# Refining a minibinder against a DUF2623 family protein

The binder covers a mostly helical surface of its target, a DUF2623 family protein from Enterobacteriaceae. Methionines and phenylalanines line this surface, with charged side chains among them.

Target sequence: MKNEFARGVMDGMKSQHPQEIAAFTDYRADYKRGFILGYCHQLERRYGEMALAAWKAGILTRRYGLDQALMREFFTDFRSERLVRSFNRGYQEAAALPAPGAAA

Starting binder, 73 residues: EIDLKEVFKRIVNEIGIDPSEKDLIEEAYDYAEEILEDMSEDDEDIEFDEEFVKFIFLYALRQAKREAEKKAA

A model of the two together, with the target as the first chain:
């Protein structure tokens, strides 16, 4: 598979646990974006709630060092700001969470 | 099986992209289809629902916009 984004999406849909940031230090940004979206698709299918998936995407976006505004566009719904608000909340909450490898 | 053209048309309406940007939209369609075909070749069991296709199309649209901006600069 030549496309980094597509490769990330495929890996994210199959992942049972999001990878730690250390495991992503060697991957390009498009791979990381795809991974988040694939994982969110998996979560939405599992729980039937896209707001939960959007919230997790916000957390992972911050954890992976990706730009908040660019990733937020994937959760834009012209009928409602619910997904965007969930995404933004996850992004903010990730600042309060311990970094991977930090003391619990 | 999903009718990709019908799904793409619905997504364009949902996002509110100006129909006058038809070249940009067509480029995004072609790129999104290429990505989905590449995934299908890699995983024959993969299933595409409308929400998944939306993520792929939004990515393809962003790439098409970036290419158009490079040519205008």
């Amino acid at each position: 598979m030549k496309n980094e984004f597509a490769r990330g999406v495929m890996d994210g849909m199959k992942s049972q646990h999001p990878q730690e940031i250390a495991a992503f230090t060697d991957y390009r940004a498009d791979y990381k974006r795809g991974f988040i979206l694939g994982y969110c698709h998996q979560l939405e299918r599992r729980y039937g709630e896209m707001a939960l998936a959007a919230w997790k995407a916000g957390i992972l976006t911050r954890r992976y060092g990706l730009d908040q505004a660019l990733m937020r566009e994937f959760f834009t719904d012209f009928r409602s700001e619910r997904l965007v608000r969930s995404f933004n909340r996850g992004y903010q909450e990730a600042a309060a969470l311990p970094a991977p490898g930090a003391a619990a | 099986e999903i009718d990709l053209k019908e799904v793409f048309k619905r997504i364009v309406n949902e996002i509110g992209i100006d129909p006058s940007e038809k070249d940009l939209i067509e480029e995004a369609y072609d790129y999104a289809e290429e990505i989905l075909e590449d995934m299908s070749e890699d995983d024959e069991d993969i299933e595409f629902d409308e929400e998944f296709v939306k993520f792929i199309f939004l990515y393809a649209l962003r790439q098409a916009k970036r290419e158009a901006e490079k040519k205008a600069a």

Each round alters the binder and compares the result with the template, the best design so far. All structures and effects on binding described here come from computation, not experiment.

## Round 1

D38R replaces a helix 2 aspartate lying against target Met1, and I46R replaces a loop isoleucine touching target Met10 and Met13. The pair is predicted to be very harmful. No reliable pose emerges, so the cause is uncertain, but charged arginines plausibly suit these greasy methionines poorly.

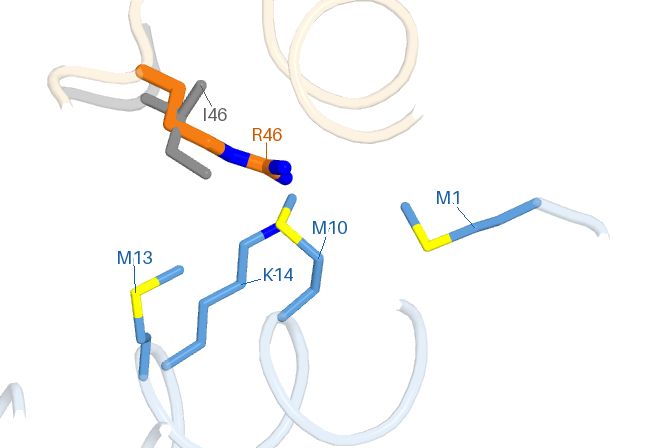
I46R on the template's pose near target Met1, Met10, Met13 and Lys14, with the old side chain gray, the new one orange and target residues blue. Dashes in these pictures mark polar contacts in a single prediction; the text follows the consensus of the predictions, so the two can differ.

## Round 2

D49Y removes a negative charge near target Glu44. F55D removes a helix 3 ring nestled among target Leu37, Met50, Phe74 and Phe75. Together they are predicted to be harmless, though no improvement. Both new residues hydrogen-bond to target His41; Tyr49 also meets Arg45, while Asp55 keeps Leu37 and Phe74. The new bonds may offset the lost packing.

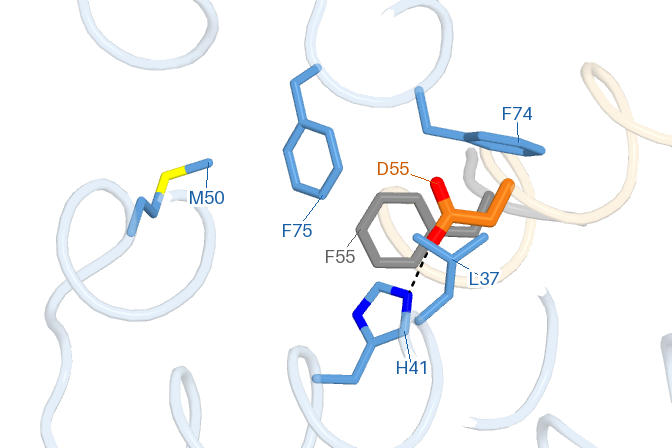
F55D among target Leu37, His41, Met50, Phe74 and Phe75.

## Round 3

E1M, V12I and S40A alter binder residues that make no lasting contact with the target. The predicted effect is neutral. Their replacements also stay clear of it, which probably explains why.

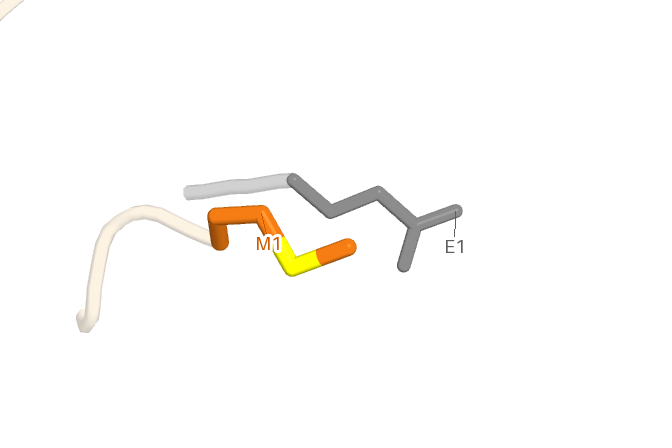
E1M, with no target residue close enough to draw.

## Round 4

This round combines I35L, M39Q and Y59V. Ile35 grazes target Asn3 and Ala6, and Met39 rests on target Ala6, Val9 and Met10. Tyr59 sits against target Phe5 and Phe74 and hydrogen-bonds to Asp30.

The combination is predicted to be severely harmful, leaving no dependable pose. A polar group at 39 or the missing ring at 59 could each undermine hydrophobic packing.

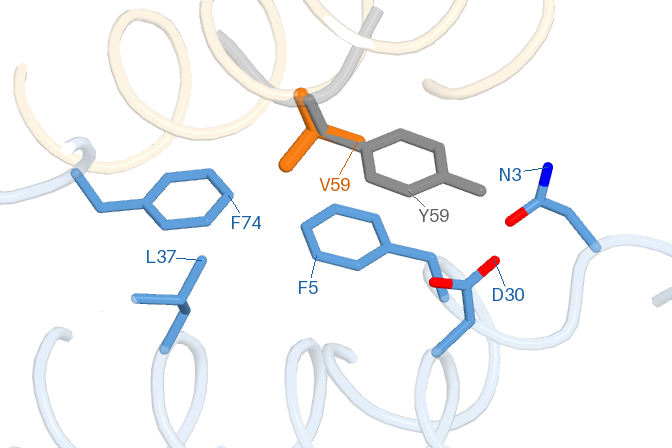
Y59V on the template's pose, near target Phe5, Asp30 and Phe74.

## Round 5

D49E lengthens the acid near target Glu44. R62K replaces an arginine that contacts target Leu70 and Phe74 and forms a salt bridge with Glu73, close to the like charge of Arg33. These changes are predicted to be harmless, without a gain. Glu49 reaches target His41 and Arg45, and Lys62 preserves the Glu73 bridge. Packing lost around target Val9 and Met13 may cancel any benefit.

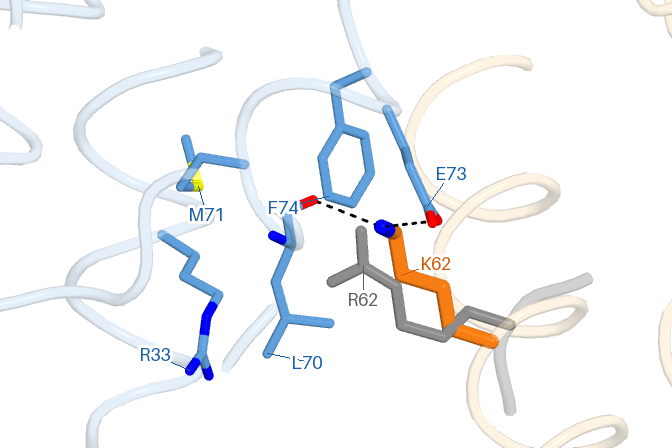
R62K beside target Arg33, Leu70, Glu73 and Phe74.

## Round 6

D42Y changes a residue touching target Met1, F55L shrinks the ring by target Leu37 and Phe75, and R62F removes the partner of target Glu73. Predicted binding is about the same. Tyr42 stays on Met1, Leu55 meets target Leu37 and His41, and Phe62 lies on Glu73 and Phe74. A new salt bridge from binder Asp49 to target Arg45 may compensate for the lost one.

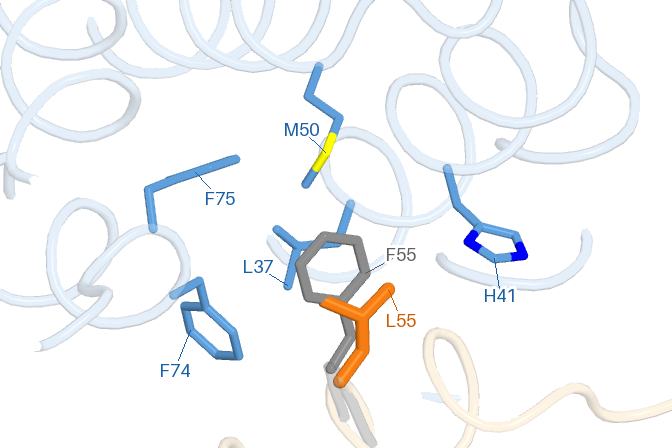
F55L among target Leu37, His41, Met50, Phe74 and Phe75.

## Round 7

D42Q neutralizes the aspartate on target Met1, while L58E replaces a leucine resting on target Phe74. This variant is predicted to be harmful. The binder shifts, Gln42 moves to target Met10, and Glu58 only brushes Phe74. An acid likely makes a poor cover for that ring, especially with target Glu73 next door.

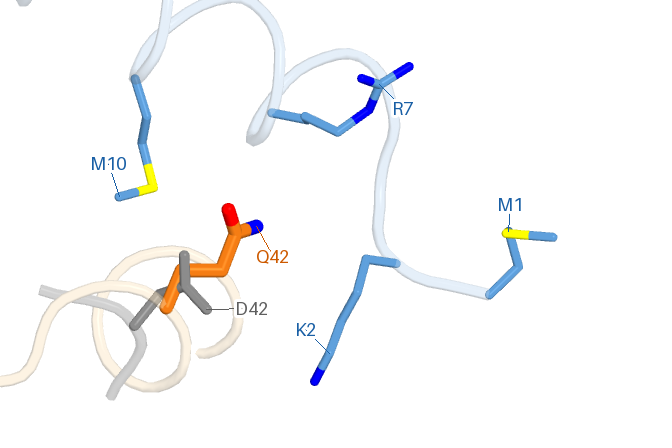
D42Q near target Met1, Lys2, Arg7 and Met10.

## Round 8

D49S and E51L remove acids close to target Glu44, which Glu51 touches directly. The model predicts a harmless exchange with no advantage. Ser49 hydrogen-bonds to target His41, and Leu51 contacts Glu44 and Met50. Less repulsion ought to help, but binder Asp38 also loses target Met1, perhaps offsetting it.

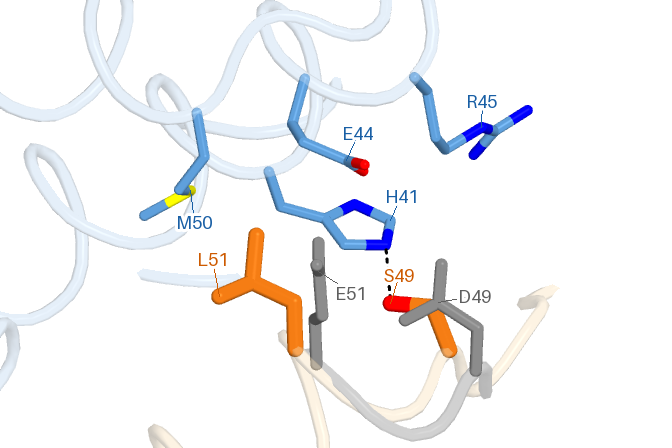
E51L and D49S by target His41, Glu44, Arg45 and Met50.

## Round 9

E51L again replaces the glutamate against target Glu44, now with K70R at a position lacking steady target contact. The pair is predicted to be helpful and becomes the template.

Leu51 fits against target His41, Glu44 and Met50, and the retained Asp49 now packs against and hydrogen-bonds to His41. Arg70 stays off the interface. Trading repulsion for hydrophobic contact is a likely reason, although round 8 suggests that Leu51 depends on its company.

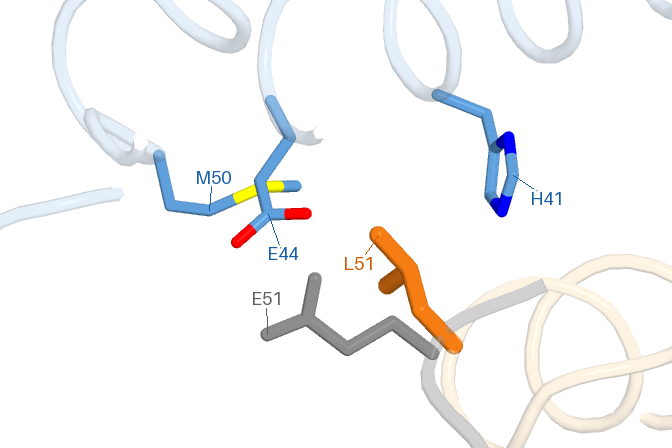
E51L against target His41, Glu44 and Met50.

## Round 10

D38S shortens a residue that now only skims target Met1 and Asn3, and M39Q replaces the methionine on target Ala6, Val9 and Met10. The predicted effect is harmful. Ser38 makes no steady contact, and Gln39 keeps only Ala6. Since M39Q also features in round 4, this nonpolar patch may need a nonpolar partner.

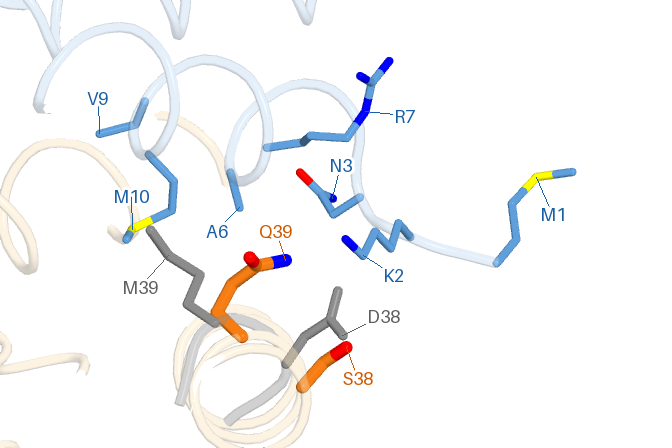
M39Q and D38S near target Met1, Asn3, Ala6, Val9 and Met10.

## Round 11

E14D shortens a helix 1 acid near target Asp77. It comes with D38S, beside target Met1 and Asn3, and D42A, where this template has no stable contact. The set is predicted to be harmless but no better. Asp14 grazes the target's Asp77 to Arg79 stretch, Ser38 grazes Met1, and Ala42 touches Met10. Tolerance of Ser38 here points toward M39Q as the trouble in round 10.

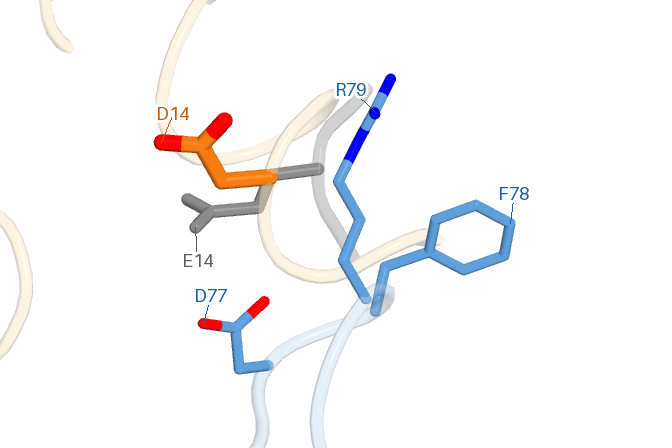
E14D beside target Asp77, Phe78 and Arg79.

## Round 12

Y59H swaps the ring that contacts target Phe5, Asp30 and Phe74, and R62Q removes the salt bridge to target Glu73. Binding is predicted to be essentially unchanged. His59 loses Asp30 but keeps both phenylalanines, while Gln62 hydrogen-bonds to Glu73 and the backbone of target Leu70. Each seems to preserve enough of its predecessor's role.

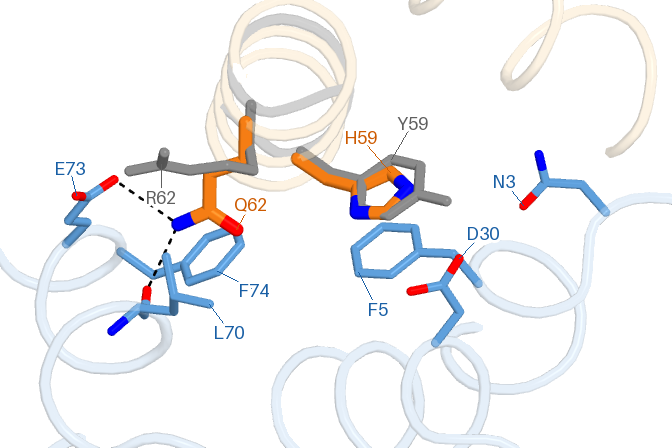
Y59H and R62Q near target Phe5, Asp30, Leu70, Glu73 and Phe74.

## Round 13

I15M changes a helix 1 residue with no steady target contact. I56T and L58T replace residues lying on target Phe5 and Phe74, respectively. The trio is predicted to be helpful, and all three enter the template.

Met15 reaches target Glu73, Thr58 contacts both Glu73 and Phe74, and Thr56 just grazes Phe5. Binder Glu14 also gains a hydrogen bond to the backbone of target Phe78. A closer fit along this edge may be responsible, though no single change can be credited.

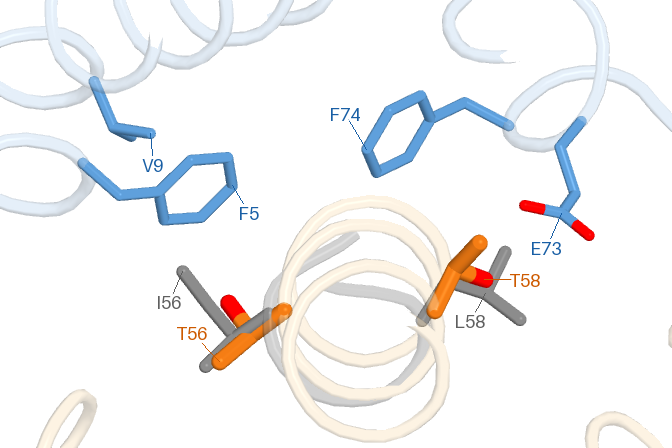
L58T and I56T near target Phe5, Val9, Glu73 and Phe74.

## Round 14

M15K replaces the methionine on target Glu73, D42I the aspartate currently on target Met1, and K54M a lysine hydrogen-bonded to the backbone of target Thr76. They are predicted to be strongly harmful.

Lys15 bonds to the backbone of Glu73 and Thr76, Ile42 moves to target Met10, and Met54 hardly reaches target Phe74. Binder Glu14 loses its bond to target Phe78. Rearranging these backbone bonds may be the cost.

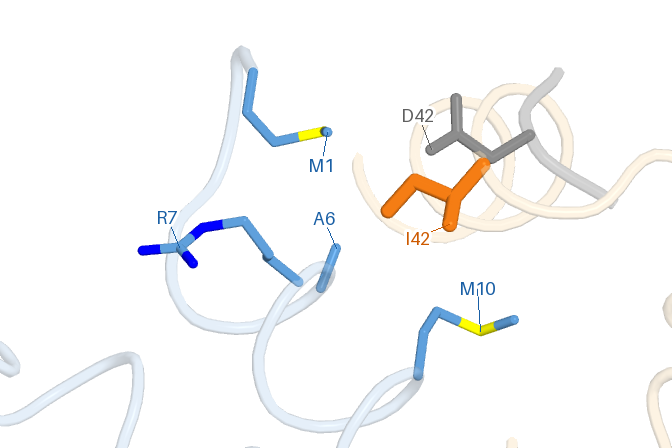
D42I near target Met1, Ala6, Arg7 and Met10.

## Round 15

E47W and D49Y put large rings into a binder loop, where Glu47 skims target Arg45 and Asp49 hydrogen-bonds to target His41. The prediction is that they are very harmful, and no convincing pose is found. Tyr49 is tolerated in round 2, so Trp47, or crowding with the current Leu51 and Phe55, may be at fault.

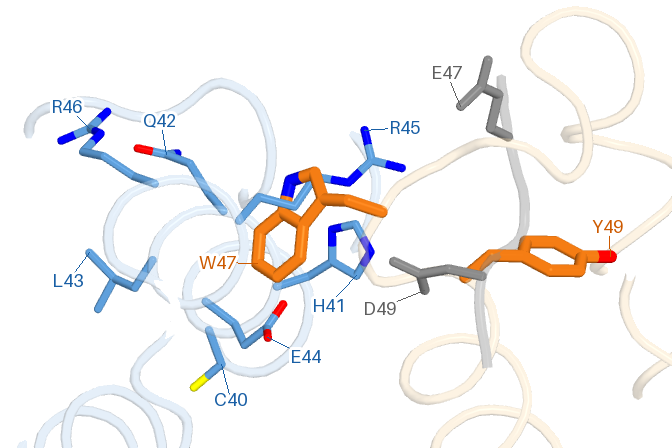
E47W and D49Y on the template's pose, beside target Cys40 through Arg46.

## Round 16

E14D shortens the acid that bonds to the backbone of target Phe78 near Asp77. F52L trims a ring contacting target Val9, Met13 and His41. The two are predicted to be helpful and are carried forward.

Asp14 keeps its hold on Phe78 without the close approach to Asp77. Leu52 retains only Met13, but binder Phe55 now also reaches target Cys40. Reduced repulsion and a better-seated helix 3 could both contribute; E14D brings no gain in the context of round 11.

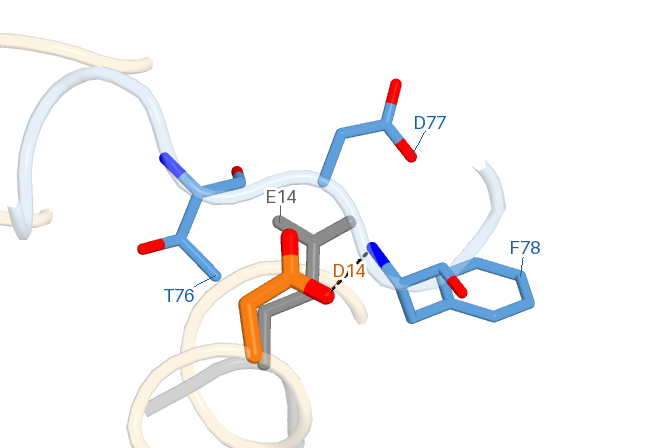
E14D beside target Thr76, Asp77 and Phe78.

## Round 17

D42T alters the contact with target Met1, and L51F enlarges the residue on target His41, Glu44 and Met50. Y59E replaces the ring that hydrogen-bonds to target Asp30. This combination is predicted to be highly harmful.

Thr42 keeps Met1, but Phe51 loses His41. Glu59 stays against target Phe5 and Phe74 and pairs with Arg33, while binder Arg62 loses its bridge to target Glu73. An acid near Asp30, between nonpolar rings, probably costs more than its salt bridge returns.

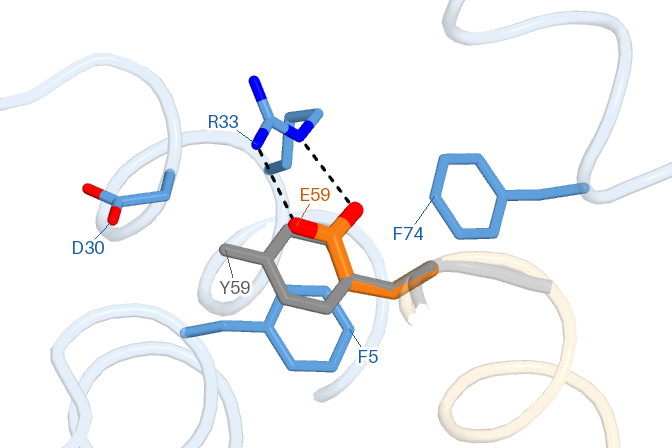
Y59E among target Phe5, Asp30, Arg33 and Phe74.

## Round 18

E26D changes a helix 2 residue away from the interface, and Y59H again replaces the tyrosine on target Phe5, Asp30 and Phe74. The changes are predicted to be harmless, with nothing gained. Asp26 remains out of contact, and His59 keeps both phenylalanines. As in round 12, the ring appears to matter more than the Asp30 bond.

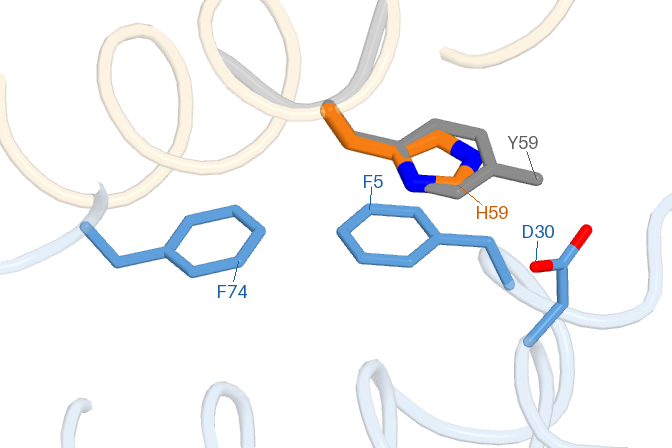
Y59H with target Phe5, Asp30 and Phe74.

## Round 19

D42E lengthens the acid on target Met1, and Y59E replaces the tyrosine by target Phe5, Asp30 and Phe74. The pair is predicted to be harmful. Glu42 adds target Met10, and Glu59 pairs with target Arg33. Binder Arg62 again loses target Glu73 and now sits near the like charge of Arg33. The repeated pattern casts suspicion on Y59E, though it is never tested alone.

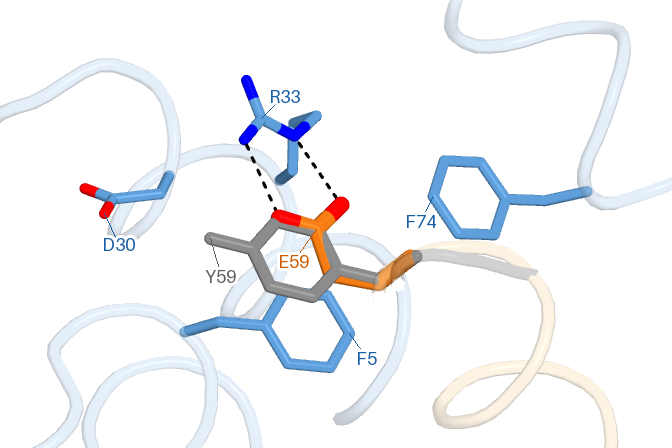
Y59E beside target Phe5, Asp30, Arg33 and Phe74.

## The final design

The best design is the template from round 16, carrying E14D, I15M, E51L, F52L, I56T, L58T and K70R. It is predicted to bind far better than the starting binder, with a confidently modelled interface.

Final sequence: EIDLKEVFKRIVNDMGIDPSEKDLIEEAYDYAEEILEDMSEDDEDIEFDELLVKFTFTYALRQAKREAERKAA

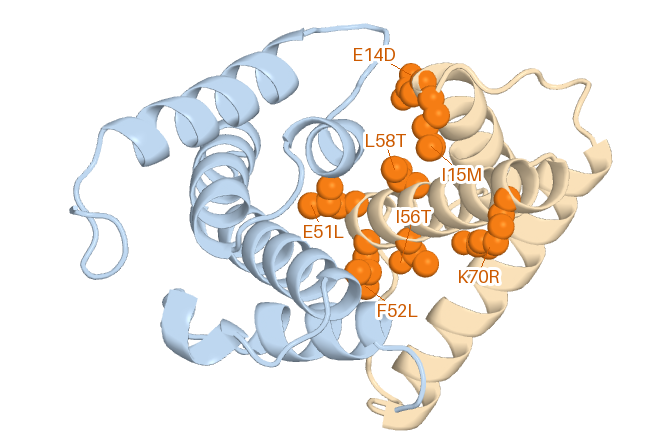
The final complex, with the target pale blue, the binder pale orange and side chains that differ from the start as orange spheres.

## What this target wants

The predictions favor nonpolar cover for the target's Ala6 to Met13 stretch, supplied by binder Met39, Ile46 and Leu52. On helix 3, they favor leucine at 51 against target His41, Glu44 and Met50, a compact uncharged residue at 58, and tyrosine or histidine at 59 against target Phe5 and Phe74. Binder Phe55 packs broadly, and Arg62 pairs with target Glu73, yet both tolerate substitution in the combinations tried.

At the edges, the favored design uses binder Asp14 and Lys54 to hydrogen-bond to the target's loop backbone, Asp49 to bond to target His41, and Met15 to cover target Glu73.

Because changes come in groups, the warnings are inferences. The predictions disfavor glutamine at binder position 39, glutamate at 58 or 59, arginines at 38 and 46 together, large rings at both 47 and 49, and disturbing Met15 and Lys54 together.